The starting design is an antibody Fv that sits against a helix and a neighboring loop of its target, a PilZ domain-containing protein.

Target sequence: MIELRKSPRITVTWRAGVKLPDGKLVLAKLVNISAEGVLLHTTENLIPQRSYPMLIEIPGIFQESQIYKVSCKGTIRHAILSGEVYHVGIQLSEMSELHTELVTAWISKTAHLS

Starting design: VH: QVQLQESGPGLVKPSETLSLTCTVSGFSDEEYSWHWVRQAPGKGLEWLGVIDHEETTNYNTPFTSRLTISVDTSKNQFSLKLSSVTAADTAVYYCARSRPTYIDHWGQGTLVTVSS VL: EIVLTQSPDFQSVTPKEKVTITCRASQSVGRVLHWYQQKPDQSPKLLIKHASTLHSGIPSRFSGSGSGTDFTLTINSLEAEDAATYYCQQGSSYPWTFGQGTKLEIK

Predicted starting complex, target first:
Amino acid sequence: MIELRKSPRITVTWRAGVKLPDGKLVLAKLVNISAEGVLLHTTENLIPQRSYPMLIEIPGIFQESQIYKVSCKGTIRHAILSGEVYHVGIQLSEMSELHTELVTAWISKTAHLS
Amino acid sequence: QVQLQESGPGLVKPSETLSLTCTVSGFSDEEYSWHWVRQAPGKGLEWLGVIDHEETTNYNTPFTSRLTISVDTSKNQFSLKLSSVTAADTAVYYCARSRPTYIDHWGQGTLVTVSS
Amino acid sequence: EIVLTQSPDFQSVTPKEKVTITCRASQSVGRVLHWYQQKPDQSPKLLIKHASTLHSGIPSRFSGSGSGTDFTLTINSLEAEDAATYYCQQGSSYPWTFGQGTKLEIK
């Protein structure tokens, strides 16, 4: 068996926003995350191959009431309607080193549980 | 690139308060955390505590009643106060910056001796 | 509190040999286990983060492995400049804790 995944994903329940060109903020639930991407659930159709500014709220490793405001860019890779909710696969970019380490820290903390 | 430098008295009398300041070049509004770690002569590293970007502190258990860590962003500084010191508090004191789970920059360290 | 126990406490080694240092955690830390090197009269410096990731600028002769409770730091071809004390640190929960240290000396 060839292991093709290099970036483990963790299941989360975090909040995210996607900023559209008209200034509208699309609110979404982040349902999993890896070093390279996220899966969102949202009621808005986001168009594949477009990139948008994003804000992800990531809780602190030690204190869930502590919130990091993670600014990045998201490129829509796919959006699949399931019921009334779009399942949107997004590739992340333009994340600061500090915020990249925060995501890595969450993955590291949960890695041995799988 | 961030640099950290400890300053303060090198000699403190027993029962008094040890007070140190860490001056940070490259201090930013980013969500780093700021730590104090000490090392008694010939001994290992001992984590004292942290102040995070929301100014929430966490102190190692033996120090919760004696330790205060604070930050002054207008001066690019954070500080340590350790009250009621004894000879057991003699150590090199390091200030440090951390990423979420590890220290990425250490100060040079300053020796504090607690002696009559 | 998570206790980290290193082994050995000290080791005298010949240049070019392989050195293995272990760190055992009293409870799982996932991969949130990091290694520091401290040379005499110097501040510690980060070597390895997240169990196995080399920090920028660290020579490739250093490597790390493990997850959960059992971790290993390896120096594949020891150099004289590697004489130092090595510490593991867990960042999984507060208080952060360090291992007691492993001192390497050169024969």

All structures and effects on binding are a prediction model's plausible estimates, not measurements. Numbering is sequential along each chain. Antibody residues are marked VH or VL, and unmarked residues belong to the target.

At one end of the helix, VH Arg99 forms a salt bridge with Glu97, and VH Pro100 lies against Glu101 and Leu102. Glu101 also pairs with VH Tyr102, VL Lys49 and VL His50. Farther along, VL Arg31 and VL Val32 cover the region around Ser108. Off the helix, VL Tyr94 and VL Trp96 meet Phe62, while CDR-H1 and CDR-H2 reach the stretch around Gln66 and Tyr68. Each trial alters the best design so far, called the parent.

Trial 1 makes the change VH Thr101→Ala, and predicted binding is unchanged. The threonine in CDR-H3 only grazes Phe62 and Ala105, and alanine likewise grazes Ile61 and Ala105, so the hydroxyl seems to contribute little. The starting design remains the parent.

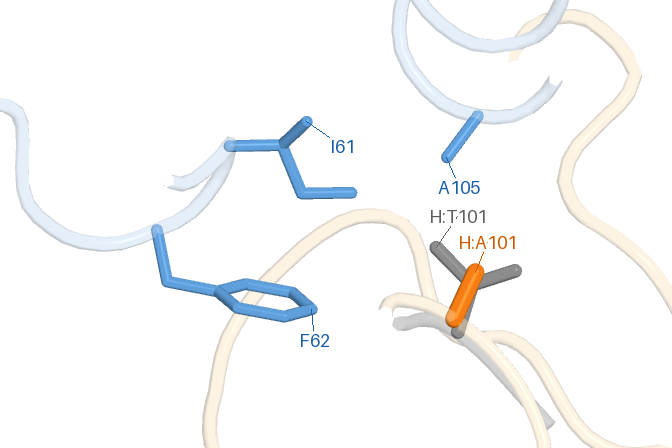
VH Thr101→Ala is shown with the old side chain in gray, the new one in orange, and target residues Ile61, Phe62 and Ala105 in blue. Each close-up shows one of several predicted models, with close polar atoms joined by dashes; the text counts only contacts that most of the models share.

Trial 2 combines VL Val32→Leu with VL Tyr94→Arg, and the modelled interface improves. In CDR-L1, the longer leucine keeps valine's contacts with Ser108 and Lys109 and also reaches Ala105. In CDR-L3, arginine rests against Phe62 as tyrosine does. Elsewhere, VH Asp52 loses its hydrogen bond to Gln66. A closer fit to the helix may explain the gain, but neither change is tested alone. Both are carried forward.

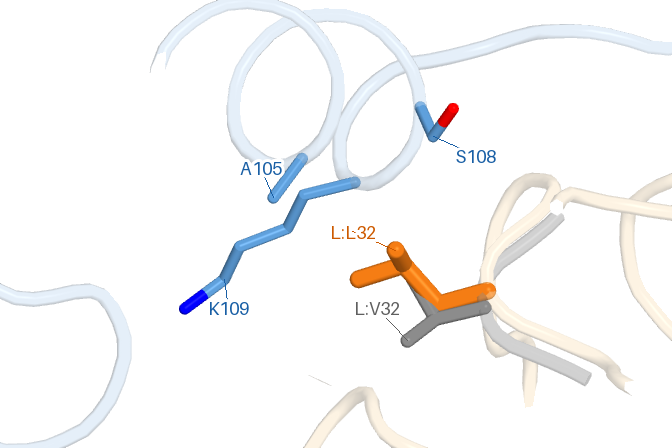
VL Val32→Leu is shown beside Ala105, Ser108 and Lys109.

In trial 3, VH Pro100→Phe is predicted to boost binding. Phenylalanine retains proline's contacts with Glu101 and Leu102 and adds Tyr68 and Leu98. Its large ring probably covers a hydrophobic patch that the compact proline cannot span. This design becomes the parent.

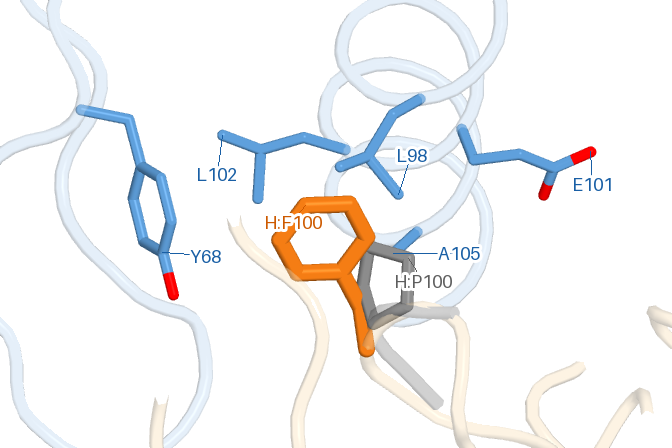
VH Pro100→Phe is shown with Tyr68, Leu98, Glu101 and Leu102.

Trial 4 pairs VH Glu31→Gln with VH His53→Tyr, leaving predicted binding about the same. Like glutamate, glutamine lies against Tyr68 and hydrogen-bonds to His99, suggesting that the charge is dispensable. The new tyrosine gives up histidine's contact with Tyr68 and only brushes Gln66. Neither change is kept.

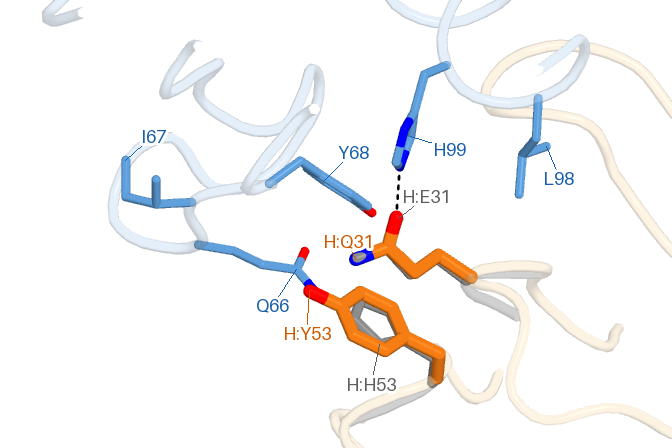
VH Glu31→Gln and VH His53→Tyr appear with Gln66, Tyr68, Leu98 and His99.

With VH Ser33→Phe in trial 5, the modelled interface deteriorates. This CDR-H1 serine has no consistent contact with the target. Phenylalanine merely skims Tyr68, while VH Arg99 loses its contact with Leu98, so the added bulk may disturb neighboring residues. Serine stays.

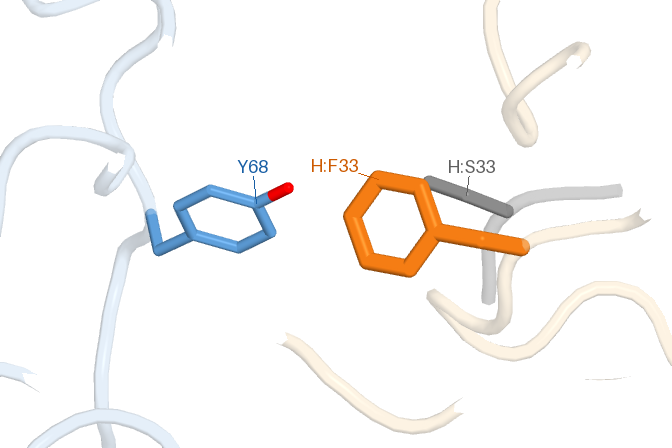
VH Ser33→Phe is shown near Tyr68.

Trial 6 introduces VL Gly30→Leu and VL Ser93→Asn, and predicted binding is much weaker. Glycine hardly meets the target, whereas leucine lies against Lys109 and Ala111. However, VL Arg31 no longer packs against Ala111, nor VL His50 against Ser108. Asparagine, like serine, only grazes Phe62. Replacing glycine may distort CDR-L1, although the two effects cannot be separated. The parent stands.

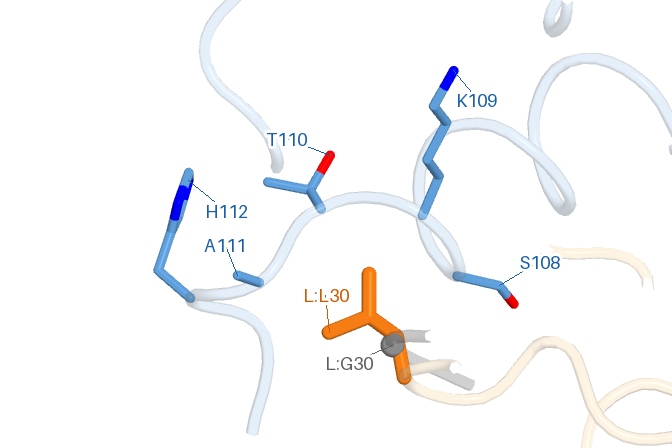
VL Gly30→Leu appears beside the target stretch from Ser108 to His112.

In trial 7, VH Phe100→Pro and VL Leu32→Ser are together predicted to diminish binding sharply. Returning to proline forfeits the contacts with Tyr68 and Leu98. The small serine keeps only a faint touch on Ser108, and VL Arg31 loses its backbone hydrogen bond to that residue. Both ends of the helix appear less well held, and the pair is discarded.

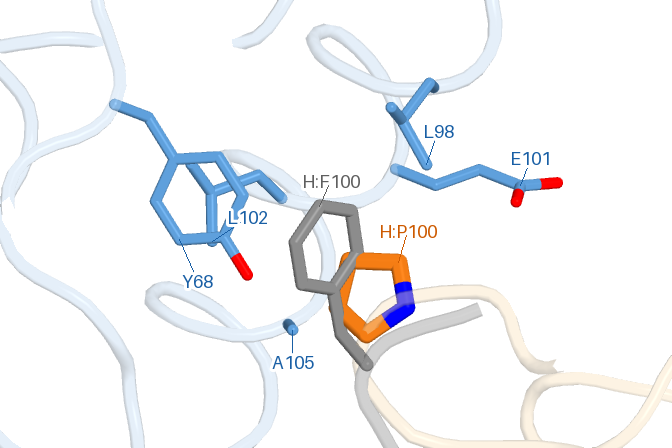
VH Phe100→Pro is shown with Tyr68, Leu98, Glu101 and Leu102.

Trial 8 tests VH Asp29→Asn, and predicted binding holds steady. Neither side chain makes lasting contact with the target, which probably explains why removing this CDR-H1 charge matters little. The parent is retained.

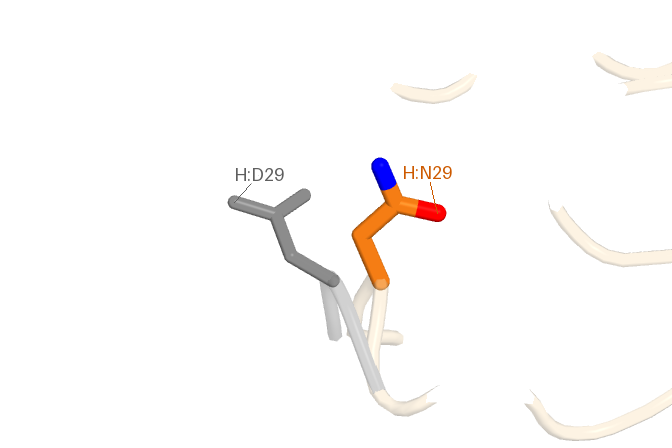
VH Asp29→Asn is shown with no target residue close enough to draw.

VH His53→Phe, in trial 9, leaves predicted binding unchanged. Phenylalanine preserves the contact with Tyr68 and adds Gln66, so histidine's polar ring atoms seem unnecessary at this CDR-H2 position. The change is not adopted.

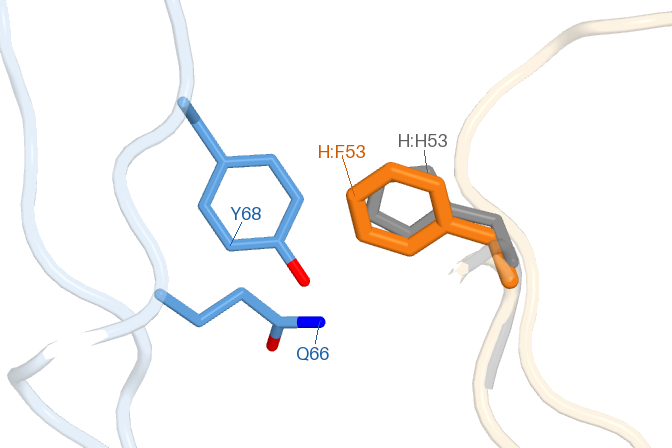
VH His53→Phe appears with Gln66 and Tyr68.

Trial 10 combines VH Tyr102→Asp with VL Leu32→Gln, and the modelled interface deteriorates severely. Aspartate loses tyrosine's packing and hydrogen bond with Glu101, and its negative charge may be unwelcome near this acidic part of the helix. Glutamine keeps leucine's contacts and adds hydrogen bonds to Ser108 and the Ala105 backbone, but such bonds must repay the cost of shedding water. VH contacts with Tyr68, Leu98 and His99 are also lost. Either change could be responsible, and both are dropped.

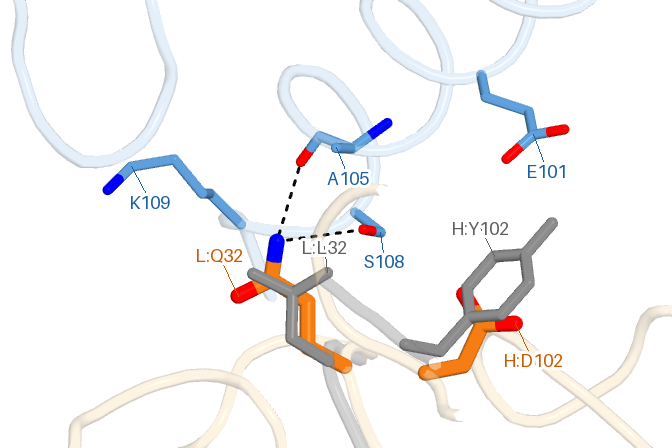
VL Leu32→Gln and VH Tyr102→Asp are shown with Glu101, Ala105, Ser108 and Lys109.

Trial 11 makes VH Asp52→Glu and VL Arg94→Gln, with little effect on predicted binding. Aspartate's marginal contact with Gln66 disappears, and VH His53 gains a hydrogen bond there. Glutamine takes arginine's place against Phe62, suggesting that this contact needs no positive charge. The parent stays.

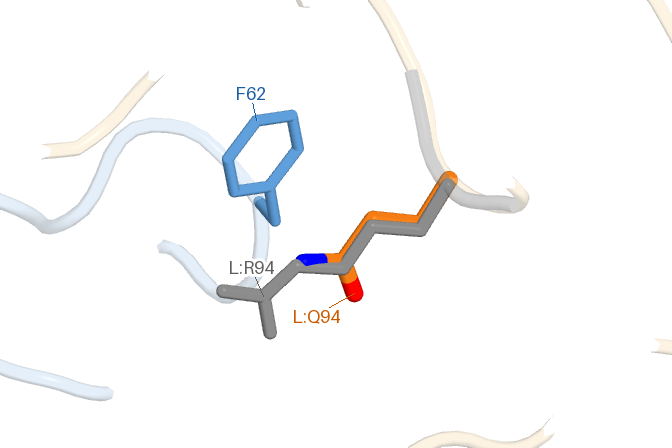
VL Arg94→Gln is shown beside Phe62.

After VL Arg31→Lys and VL Ser92→Asn in trial 12, predicted binding is unchanged. Lysine preserves the packing against Ser108 and Ala111, along with the backbone hydrogen bond to Ser108. Asparagine turns a light touch on Lys109 into hydrogen bonding, and the contacts do not explain why this brings no gain. Neither change is carried forward.

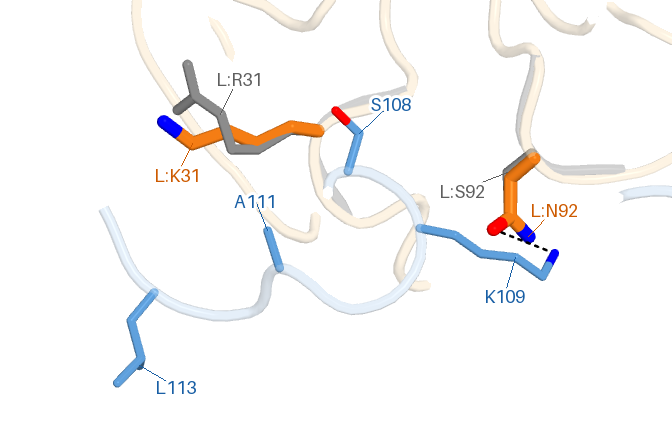
VL Arg31→Lys and VL Ser92→Asn appear with Ser108, Lys109 and Ala111.

Trial 13 pairs VH Arg99→Leu with VL Leu32→Val, and predicted binding is reduced. The new CDR-H3 leucine touches Leu98 and Glu101 but cannot form arginine's salt bridge with Glu97. Valine still meets Ser108 and Lys109. The lost charge pair is a plausible cause, though the shorter valine may contribute. The parent is kept.

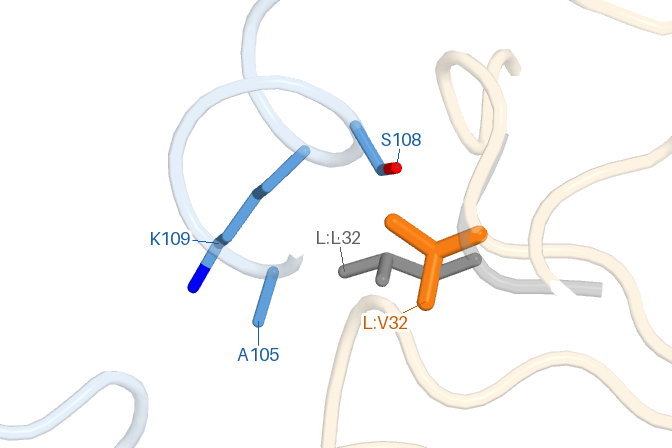
VL Leu32→Val is shown with Ala105, Ser108 and Lys109.

In trial 14, VL Leu32→Phe and VL Ser93→Thr make predicted binding far weaker. Phenylalanine contacts Ala105, Ser108 and Lys109, but its neighbor VL Arg31 loses both its backbone hydrogen bond and its packing. Threonine, like serine, scarcely reaches Phe62. The ring may wedge CDR-L1 away from the helix, though its effect is not isolated. Both changes are rejected.

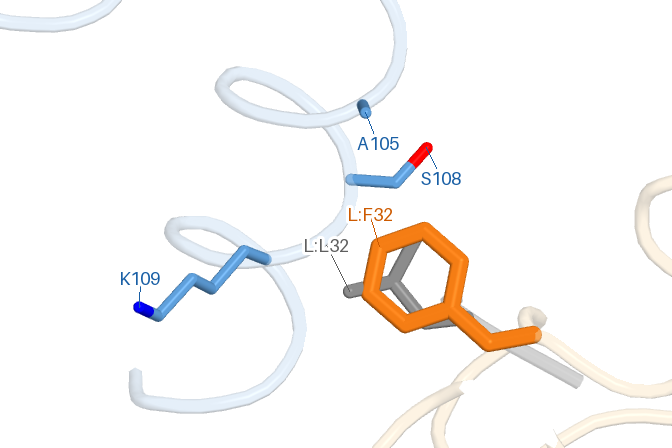
VL Leu32→Phe appears beside Ala105, Ser108 and Lys109.

Trial 15 introduces VH Thr56→His and VL Arg94→Met, and the modelled interface is neither better nor worse. Threonine brushes Gln63, and histidine stays similarly peripheral near Gln63 and Gln66. Methionine maintains the contact with Phe62, which seems to accept varied partners. The parent stands.

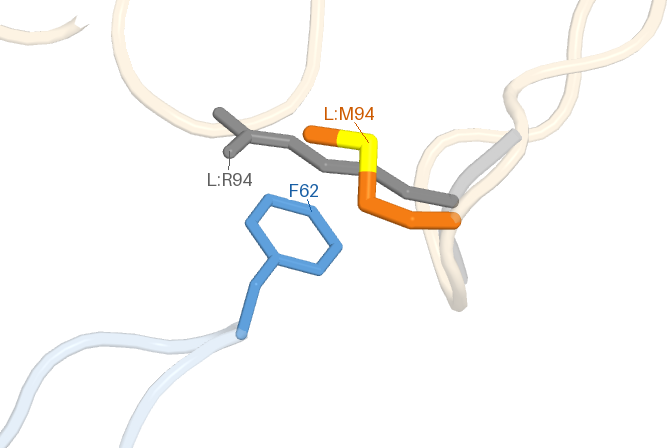
VL Arg94→Met is shown next to Phe62.

With VH His53→Leu in trial 16, predicted binding stays level. Leucine keeps the contact with Tyr68, adds Gln66 and hydrogen-bonds to the latter through its backbone. An aromatic ring thus appears optional here. Histidine is retained.

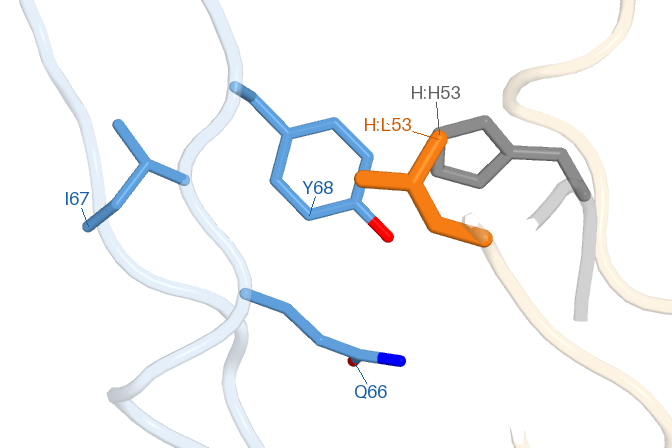
VH His53→Leu appears with Gln66, Ile67 and Tyr68.

In trial 17, VH Arg99→Phe with VL Leu32→Val is predicted to diminish binding. Phenylalanine spreads over Glu97, Leu98 and Glu101 but gives up the salt bridge, while valine keeps the contacts with Ser108 and Lys109. Nonpolar packing may be a poor substitute for the charge pair, although valine could again account for some or all of the loss. The pair is discarded.

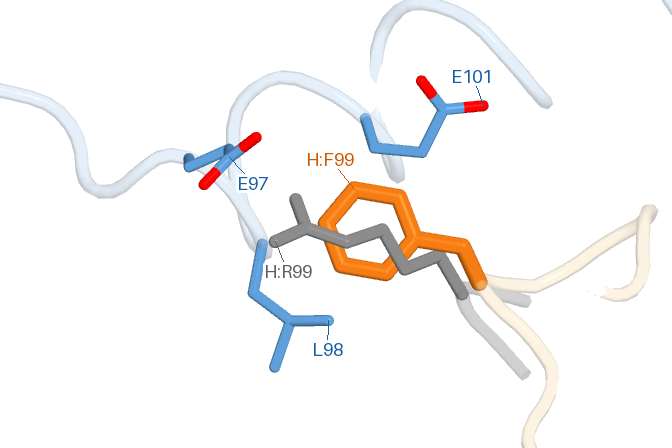
VH Arg99→Phe is shown with Glu97, Leu98 and Glu101.

The best design overall is that of trial 3, carrying VL Val32→Leu, VL Tyr94→Arg and VH Pro100→Phe. Its predicted binding is much stronger than that of the starting design, and its interface is modelled with confidence.

Final design: VH: QVQLQESGPGLVKPSETLSLTCTVSGFSDEEYSWHWVRQAPGKGLEWLGVIDHEETTNYNTPFTSRLTISVDTSKNQFSLKLSSVTAADTAVYYCARSRFTYIDHWGQGTLVTVSS VL: EIVLTQSPDFQSVTPKEKVTITCRASQSVGRLLHWYQQKPDQSPKLLIKHASTLHSGIPSRFSGSGSGTDFTLTINSLEAEDAATYYCQQGSSRPWTFGQGTKLEIK

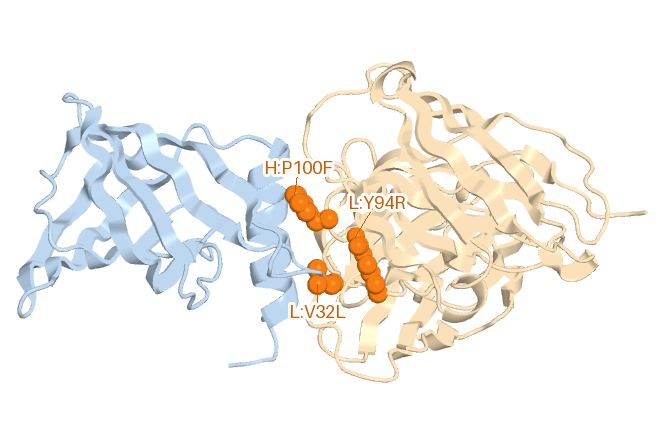
The final complex is shown with the target in pale blue, the antibody in pale orange, and the side chains that differ from the start as orange spheres.

Against this target, the predictions favor a binder that holds the helix from Glu97 to Lys109 at both ends. The clearest preference is for a large hydrophobic side chain, phenylalanine, at VH position 100, covering Tyr68, Leu98 and Leu102. Paired changes suggest that the nearby acidic residues want complementary partners: a positive VH Arg99 for Glu97 and a hydrogen-bonding VH Tyr102 for Glu101, which VL Lys49 and VL His50 also engage. They further point to a medium-sized aliphatic residue, leucine, at VL position 32, with the backbone of VL residue 31 bonded to Ser108. VH position 53 and VL position 94 tolerate several kinds of side chain.

The predictions disfavor bulk at VH position 33. Less certainly, because these changes come in pairs, they also disfavor bulk at VL position 30, a small, polar or aromatic residue at VL position 32, a nonpolar residue at VH position 99, and an acid at VH position 102.